# Reading an antibody interface with a halocyanin domain protein

The target, an archaeal halocyanin domain protein: MDEFPRRRLLSAAGGASVAALAGCLGGGDTDGPTPYDGYLRGANNFEAVADRTDASTVTVAVGANSGLSFAPAAVKISPETTVVWEWTGRGGQHNIVAGDGSFESEYYLKEGSSFSHTFESPGVYKYHCTPHQTQGMLGVIEVVEP

The starting binder, an antibody Fv: VH: QVQLQESGPGLVKPSETLSLTCTVSGFSVSKYKLHWVRQAPGKGLEWLGVILKSGRTYYNTPFTSRLTISVDTSKNQFSLKLSSVTAADTAVYYCAREDLVGLEHWGQGTLVTVSS VL: EIVLTQSPDFQSVTPKEKVTITCRASQSVEPNLHWYQQKPDQSPKLLIKHASQLLSGIPSRFSGSGSGTDFTLTINSLEAEDAATYYCQQDYRWRSTFGQGTKLEIK

In silico complex, binder last:
Amino acid sequence: MDEFPRRRLLSAAGGASVAALAGCLGGGDTDGPTPYDGYLRGANNFEAVADRTDASTVTVAVGANSGLSFAPAAVKISPETTVVWEWTGRGGQHNIVAGDGSFESEYYLKEGSSFSHTFESPGVYKYHCTPHQTQGMLGVIEVVEP
Amino acid sequence: QVQLQESGPGLVKPSETLSLTCTVSGFSVSKYKLHWVRQAPGKGLEWLGVILKSGRTYYNTPFTSRLTISVDTSKNQFSLKLSSVTAADTAVYYCAREDLVGLEHWGQGTLVTVSS
Amino acid sequence: EIVLTQSPDFQSVTPKEKVTITCRASQSVEPNLHWYQQKPDQSPKLLIKHASQLLSGIPSRFSGSGSGTDFTLTINSLEAEDAATYYCQQDYRWRSTFGQGTKLEIK
């Protein structure tokens, strides 16, 4: 644990090659540049950014895995892609709140509930489920020019 | 209140350019993704292309060299041009508006016949 | 290109029966699939968006399900007015595609 807080707070070298950077962290876990300022280190399910830059519509599951995750946790899209969040019905009530206030859903419990948002501008959009934020229910939509 | 209406010549000669206009009311063409879809007589729906709010276009692969979709915001219209037409381009042409997902609003369709 | 294959191409059906129409995608489209109804000489009408979300004003006898490659439109108690051609459409990619259509006819 001692090496944990310092590694989490430190960005490795630039954002280029996660696999190519000398590890800032040991254990076969080479953490290159920490994406999104380390936001997803708190996520309970982040593994990789899903590249959906050729998509007009992208679906993110709400209540994935044990019920307290967004899946995928991070998605890269192009401008004007619509993201549809779809509730699995697991993990209790969830909502979606953007850290910058640009979007926010109602609370839903039931499988098949949905919330949609079309992303117009390039940028990084961090979001969370309010009741499960401290349990790692976090997500990112990254919008890049194609 | 949302309405779309296709207009243009019903008859086009082979090798010429098919040109259609979709006139809309109840919304601005600059605020939605806008599609063209066609249907040959007795056949299924064929997606032709979309123009995004930014003006970026995506066309169905067979049409990429012949199809142009454009917007005229001053007239609140968008248009289709399909060059070098043949009899295979005879179809009912629809314009449609994409809401968040899916094509919820459609024009009535207009038949274009390609014939000498 | 993502190809959508519907089954059956044509079905003759009796009122009050349950009808199932399938749409199979050549690759996963997640739930990014929509269903349309088209009656003769009319424009297509969106029934179900995002695999299972019924549009306002569409009768509750219509439902949709599926994700990935296999999708189903169900009409739980067919009415005579449901005689039409049904199409699936994917928008998983910017270049959208439609299925070839399924025509339902009343016996």

The site spans target strands carrying Thr57, Thr59, Glu80 and Thr82, and loops including Arg52 to Ser56. Binder residues are labelled heavy or light and numbered sequentially along each chain, not by an antibody scheme.

All structures and binding changes here are computed, not measured. Each round makes one substitution in the parent sequence, the best design so far, which changes only when a variant improves on it.

## Heavy CDR3 and CDR2

Problem 1. How would binding shift with heavy Leu100 to Asp, in CDR3?

Solution. It would probably not shift. Both residues pack against target Ser116 and hydrogen-bond to target Thr82 through their backbone, a bond that needs no particular side chain.

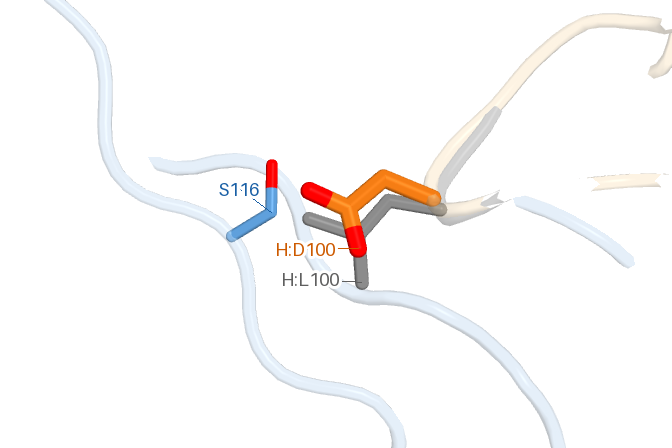
Heavy Leu100 (gray) to Asp (orange) beside target Ser116 (blue), with the old binder laid onto the new pose. Dashes in these pictures mark polar contacts in a single prediction; some don't hold up in repeat predictions, and the text doesn't count them.

Problem 2. If the parent sequence acquires heavy Arg56 to Tyr, in CDR2, which way would binding move?

Solution. Sharply downward, most likely. Arginine hydrogen-bonds to the backbone of target Pro79 and rests against target Pro146. Tyrosine makes no lasting contact, suggesting that a rigid, neutral ring cannot replace the long, charged side chain.

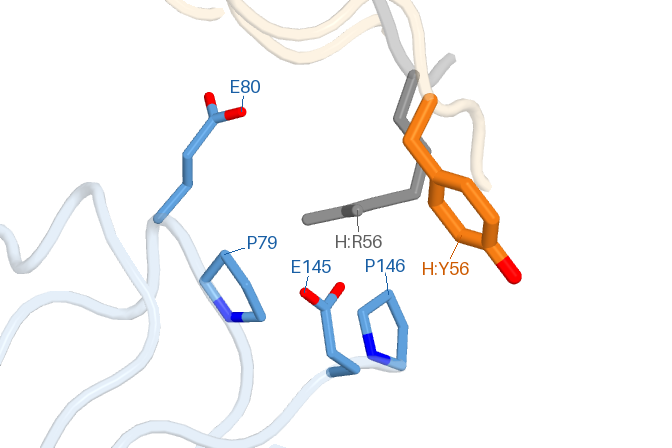
Heavy Arg56 to Tyr, with target Pro79, Glu80, Glu145 and Pro146.

## Around target Thr57 and Glu80

Problem 3. Give a verdict on light Asp91 to Gly, in CDR3: tighter, looser or the same?

Solution. Tighter, by prediction, and Gly91 is carried forward. Aspartate's side-chain bond to target Thr57 goes, but backbone bonds to target Ser56 and Thr57 remain. Light Tyr92 trades target Arg52 for Ala55 and Ser56, while light Trp94 loses a backbone bond to target Asp54. Removing the side chain may let the loop settle more comfortably.

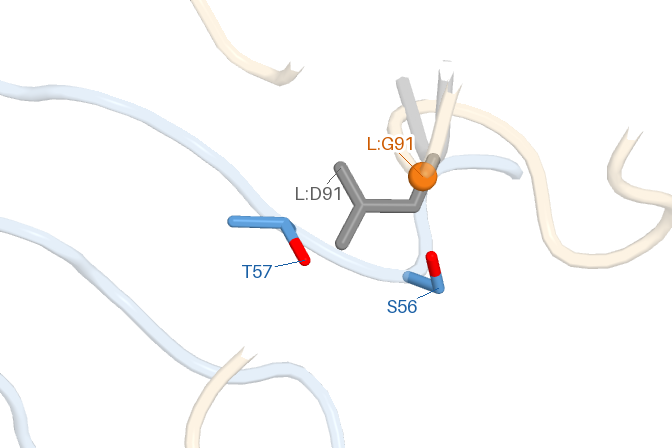
Light Asp91 to Gly, with target Ser56 and Thr57.

Problem 4. Does heavy Lys53 to Ile, in CDR2, compromise binding?

Solution. No, it is predicted to match the parent sequence. Isoleucine keeps the backbone bond to target Glu80. Lysine's salt bridge to target Glu120 and its packing against both glutamates appear dispensable.

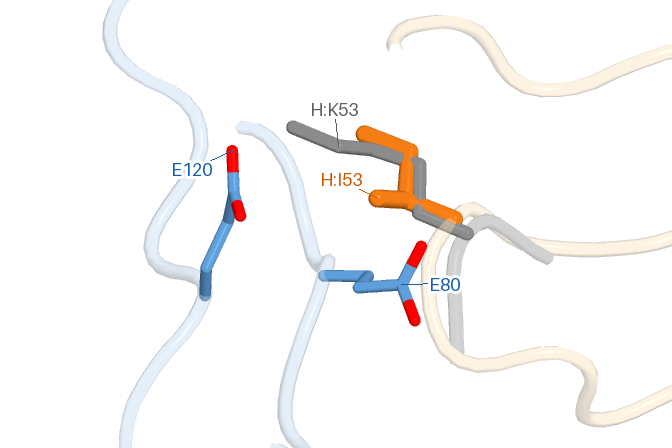
Heavy Lys53 to Ile, with target Glu80 and Glu120.

Problem 5. Is light Arg93 to His, in CDR3, expected to keep, gain or lose binding?

Solution. Likely to keep it. Histidine gives up the salt bridge to target Asp54 and the backbone bond to target Ser56, only grazing that loop. New bonds from light Trp94 to the backbone of target Thr53 and Asp54 may compensate.

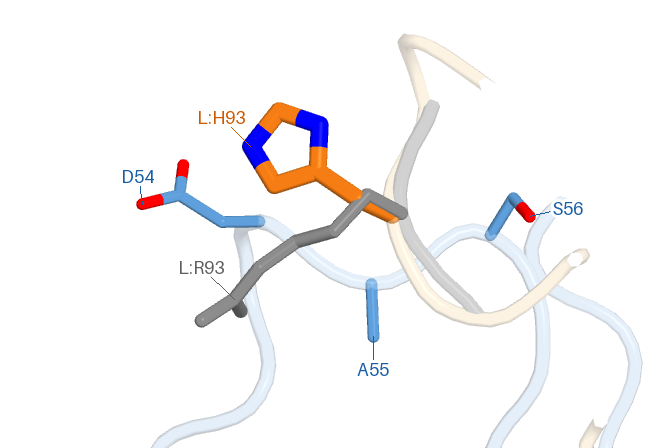
Light Arg93 to His, with target Asp54, Ala55 and Ser56.

Problem 6. How would binding respond to heavy Val101 to Leu, in CDR3?

Solution. It would probably hold steady. The longer leucine packs against target Thr57 and Val84, which valine only brushes. Heavy Leu100 loses its backbone bond to target Thr82, perhaps cancelling the gain.

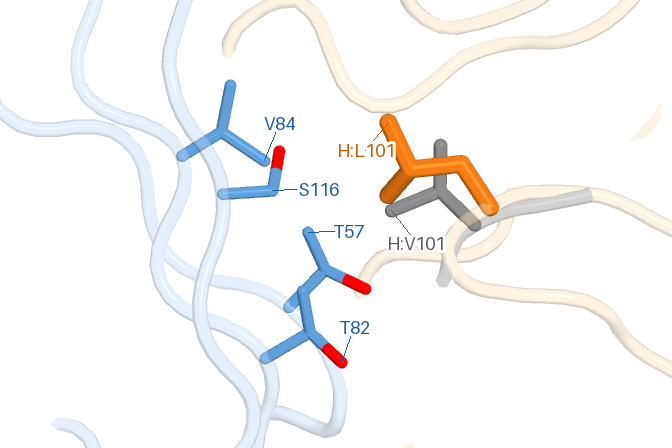
Heavy Val101 to Leu, with target Thr57, Thr82, Val84 and Ser116.

Problem 7. Which direction would binding take with heavy Leu52 to Ile, in CDR2?

Solution. Downward, most likely. Both isomers pack against target Glu80, but heavy Arg56 loses a salt bridge it makes to target Glu145 in the parent sequence. Branching nearer the backbone may disturb the loop, outweighing a new bond from light Trp94 to target Ala55.

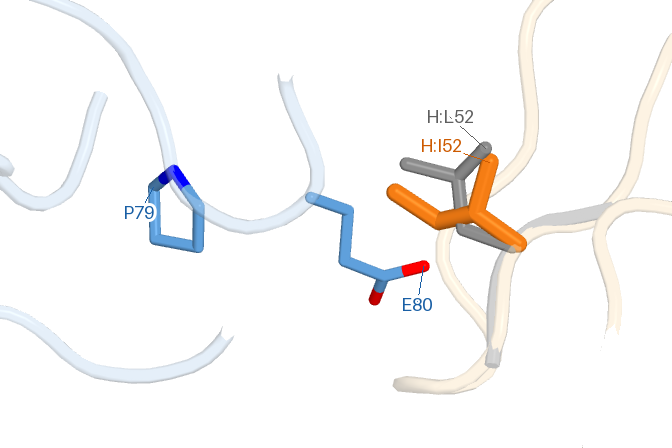
Heavy Leu52 to Ile, with target Pro79 and Glu80.

Problem 8. Is binding tighter, looser or the same with heavy Lys33 to Val, in CDR1?

Solution. Far looser, as modelled. Lysine lies against target Glu80 and hydrogen-bonds to its backbone, a bond valine's short, nonpolar side chain cannot make. The variant cannot be placed reliably on the target, so this explanation is tentative.

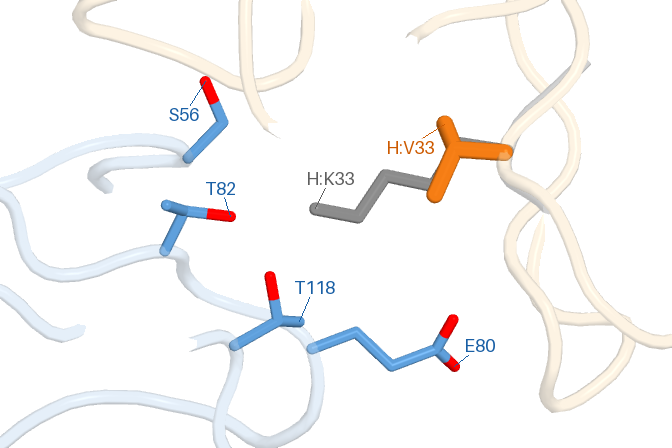
Heavy Lys33 to Val, laid onto the earlier design's pose, with target Ser56, Glu80, Thr82 and Thr118.

## Along the target's strands

Problem 9. Does light Ser52 to Gly, in CDR2, compromise binding?

Solution. No, predicted binding is about equal. Serine only skims target Glu86, and glycine has no steady partner. Heavy Lys53 loses its packing and heavy Arg56 its salt bridge, so losing that bridge is unlikely to explain round 7 alone.

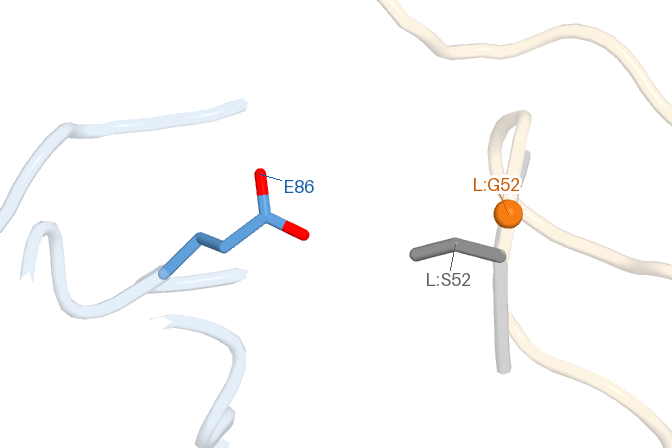
Light Ser52 to Gly, with target Glu86.

Problem 10. Should we expect heavy Leu100 to Gln, in CDR3, to keep, gain or lose binding?

Solution. Likely to keep it. Glutamine retains the contacts with target Thr82 and Ser116 and adds a hydrogen bond to the latter's backbone. Leucine, aspartate and glutamine fare alike, suggesting that this side chain matters little.

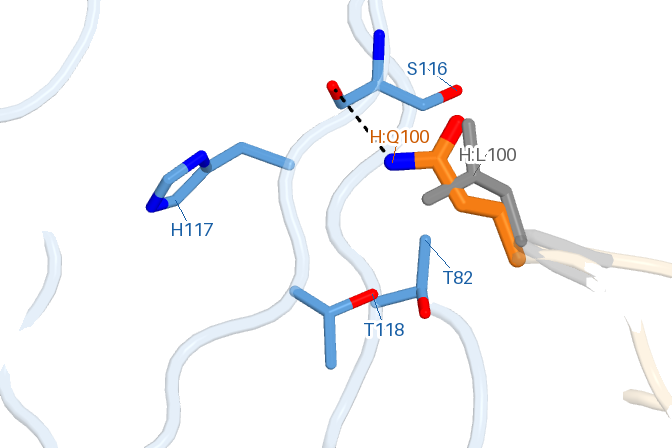
Heavy Leu100 to Gln, with target Thr82, Ser116, His117 and Thr118.

Problem 11. How would binding shift if the binder took on light Asn32 to Ala, in CDR1?

Solution. It would probably strengthen, and Ala32 joins the parent sequence. Alanine still packs against target Thr57 but drops asparagine's hydrogen bonds to target Thr57 and Thr59. Those bonds may not repay the cost of stripping water from the amide.

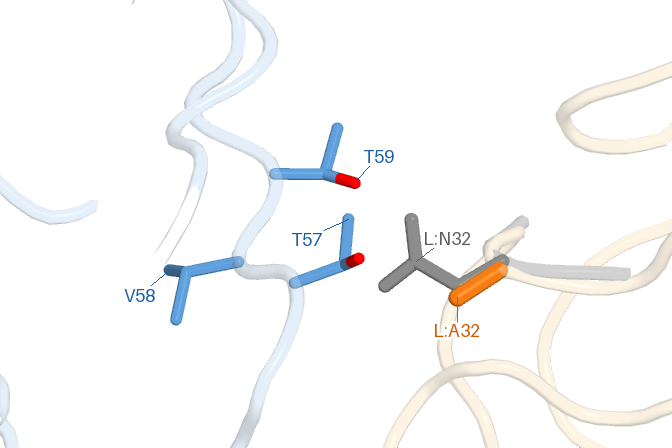
Light Asn32 to Ala, with target Thr57, Val58 and Thr59.

## The target loop from Arg52 to Ser56

Problem 12. Suppose the parent sequence acquires light Glu30 to Arg, in CDR1. Where would binding move?

Solution. Steeply downward, most likely. Glutamate forms a salt bridge with target Arg52 and bonds to the backbone of target Thr59. Arginine loses both and scarcely reaches Thr59, and the two positive charges may repel.

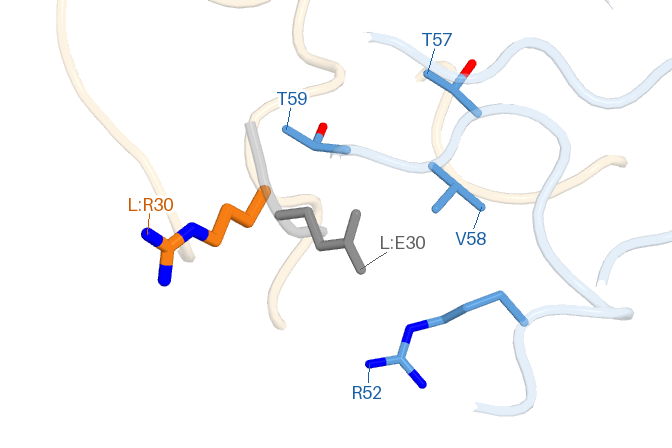
Light Glu30 to Arg, with target Arg52, Thr57, Val58 and Thr59.

Problem 13. What is the verdict on light Arg93 to Ala, in CDR3: tighter, looser or the same?

Solution. Much looser, by prediction. Alanine loses the salt bridge to target Asp54, but so does the tolerated histidine in an earlier parent sequence. Here, although light Tyr92 and Trp94 gain bonds, light Glu30 also lets go of target Arg52 and Thr59, and heavy Leu100 loses its bond to target Thr82. A larger side chain may support the surrounding interface.

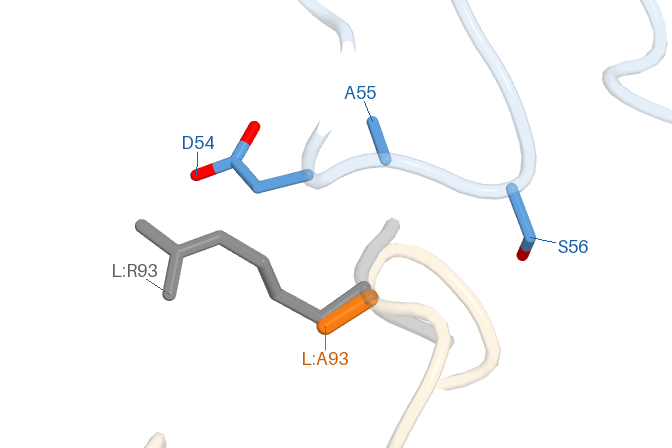
Light Arg93 to Ala, with target Asp54, Ala55 and Ser56.

Problem 14. Does light Trp94 to Leu, in CDR3, compromise binding?

Solution. Yes, it is predicted to. Tryptophan's broad ring spans target Asp54 to Ser56 as well as Glu80 and Thr81. Leucine holds only the first stretch, and nearby backbone bonds rearrange. Bridging both stretches seems to matter.

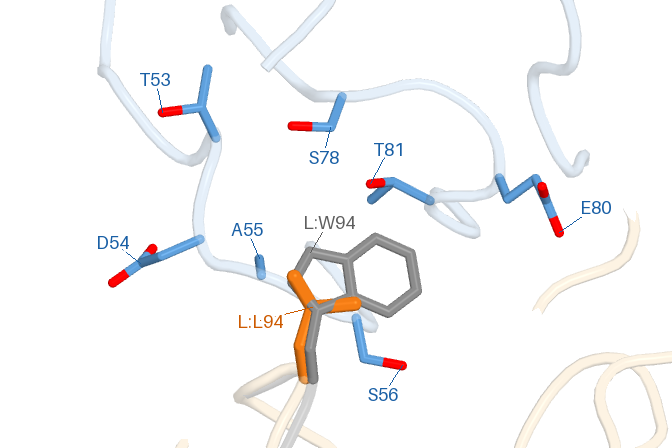
Light Trp94 to Leu, with target Thr53 to Ser56, Ser78, Glu80 and Thr81.

## Light CDR2 and CDR1

Problem 15. Would light Gln53 to His, in CDR2, keep, gain or lose binding?

Solution. Likely to keep it. Histidine preserves the hydrogen bond to target Ser114, packs against it and bonds to the backbone of target Gly112. Why these additions bring no gain is unclear.

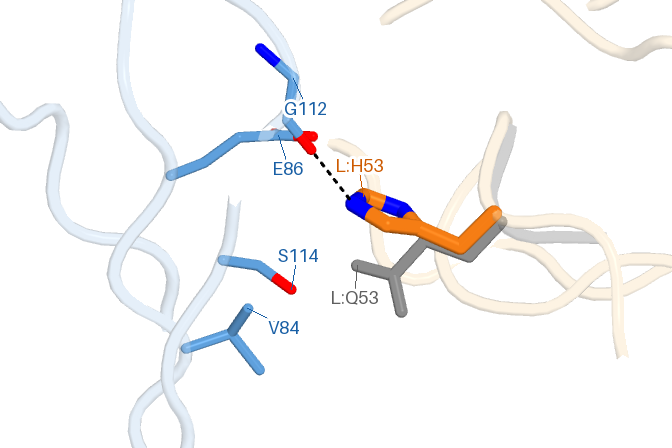
Light Gln53 to His, with target Val84, Glu86, Gly112 and Ser114.

Problem 16. How would binding shift with light Pro31 to Gly, in CDR1?

Solution. It would probably strengthen, and Gly31 is carried forward. Proline's packing against target Thr59 gives way to a backbone hydrogen bond, plausibly helped by glycine's flexibility and free backbone NH. Light His50 gains packing with target Thr59 and a bond to target Glu86, though light Arg93 loses its bond to target Ser56.

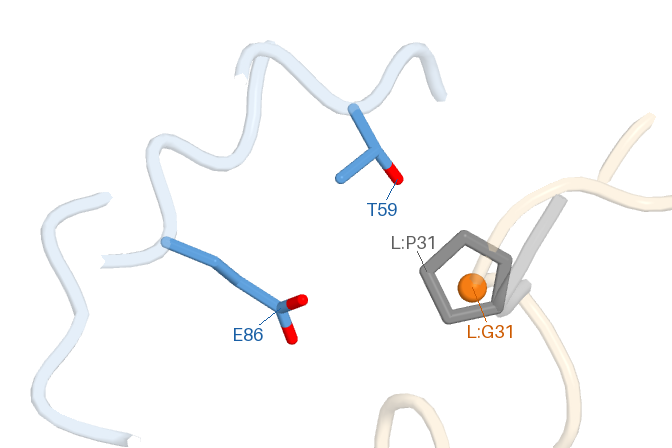
Light Pro31 to Gly, with target Thr59 and Glu86.

Problem 17. Which way would binding move with light Gly31 to Thr, at the same position?

Solution. Downward, most likely. Threonine's side chain bonds to target Thr59 and Glu86, but the backbone bond disappears, as does the packing of light His50 against target Thr59. Like proline, threonine may obstruct the fit that glycine allows.

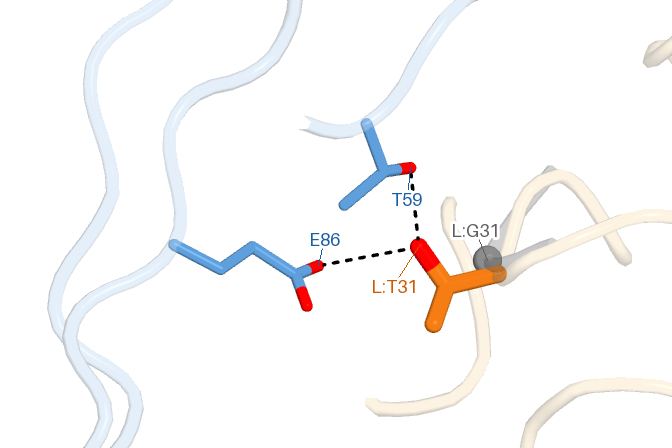
Light Gly31 to Thr, with target Thr59 and Glu86.

## The whole interface

The best design in the series combines light Pro31 to Gly, Asn32 to Ala and Asp91 to Gly, and is predicted to bind far better than the start.

Its sequence: VH: QVQLQESGPGLVKPSETLSLTCTVSGFSVSKYKLHWVRQAPGKGLEWLGVILKSGRTYYNTPFTSRLTISVDTSKNQFSLKLSSVTAADTAVYYCAREDLVGLEHWGQGTLVTVSS VL: EIVLTQSPDFQSVTPKEKVTITCRASQSVEGALHWYQQKPDQSPKLLIKHASQLLSGIPSRFSGSGSGTDFTLTINSLEAEDAATYYCQQGYRWRSTFGQGTKLEIK

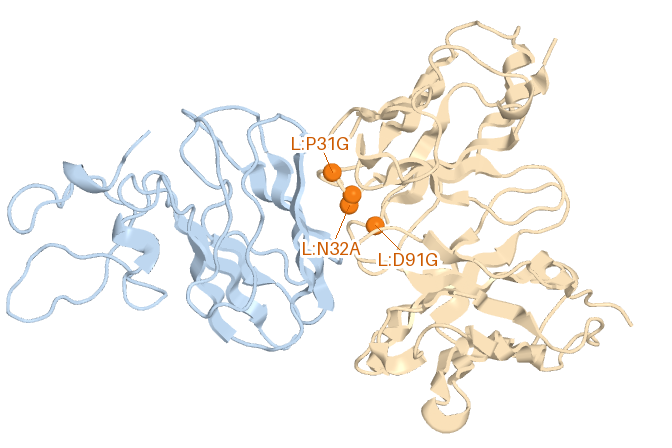
The final complex, with the target pale blue, the binder pale orange and the side chains that differ from the start as orange spheres.

On the heavy chain, the predictions favor Lys33 and Leu52 against target Glu80, and a long, positive Arg56 near target Glu145 and Pro146. On the light chain, they favor acidic Glu30 opposite target Arg52, a sizeable arginine or histidine at 93, and the broad ring of Trp94. Small residues do best at light 31, 32 and 91, where the binder meets target Ser56 to Thr59.

Heavy 53, 100 and 101 and light 52 and 53 tolerate the substitutions tried, and extra contacts there bring no predicted gain. The predictions argue against valine at heavy 33, isoleucine at heavy 52 and tyrosine at heavy 56, and against reversing the charge at light 30, enlarging light 31, cutting light 93 back to alanine or replacing the ring at light 94 with leucine.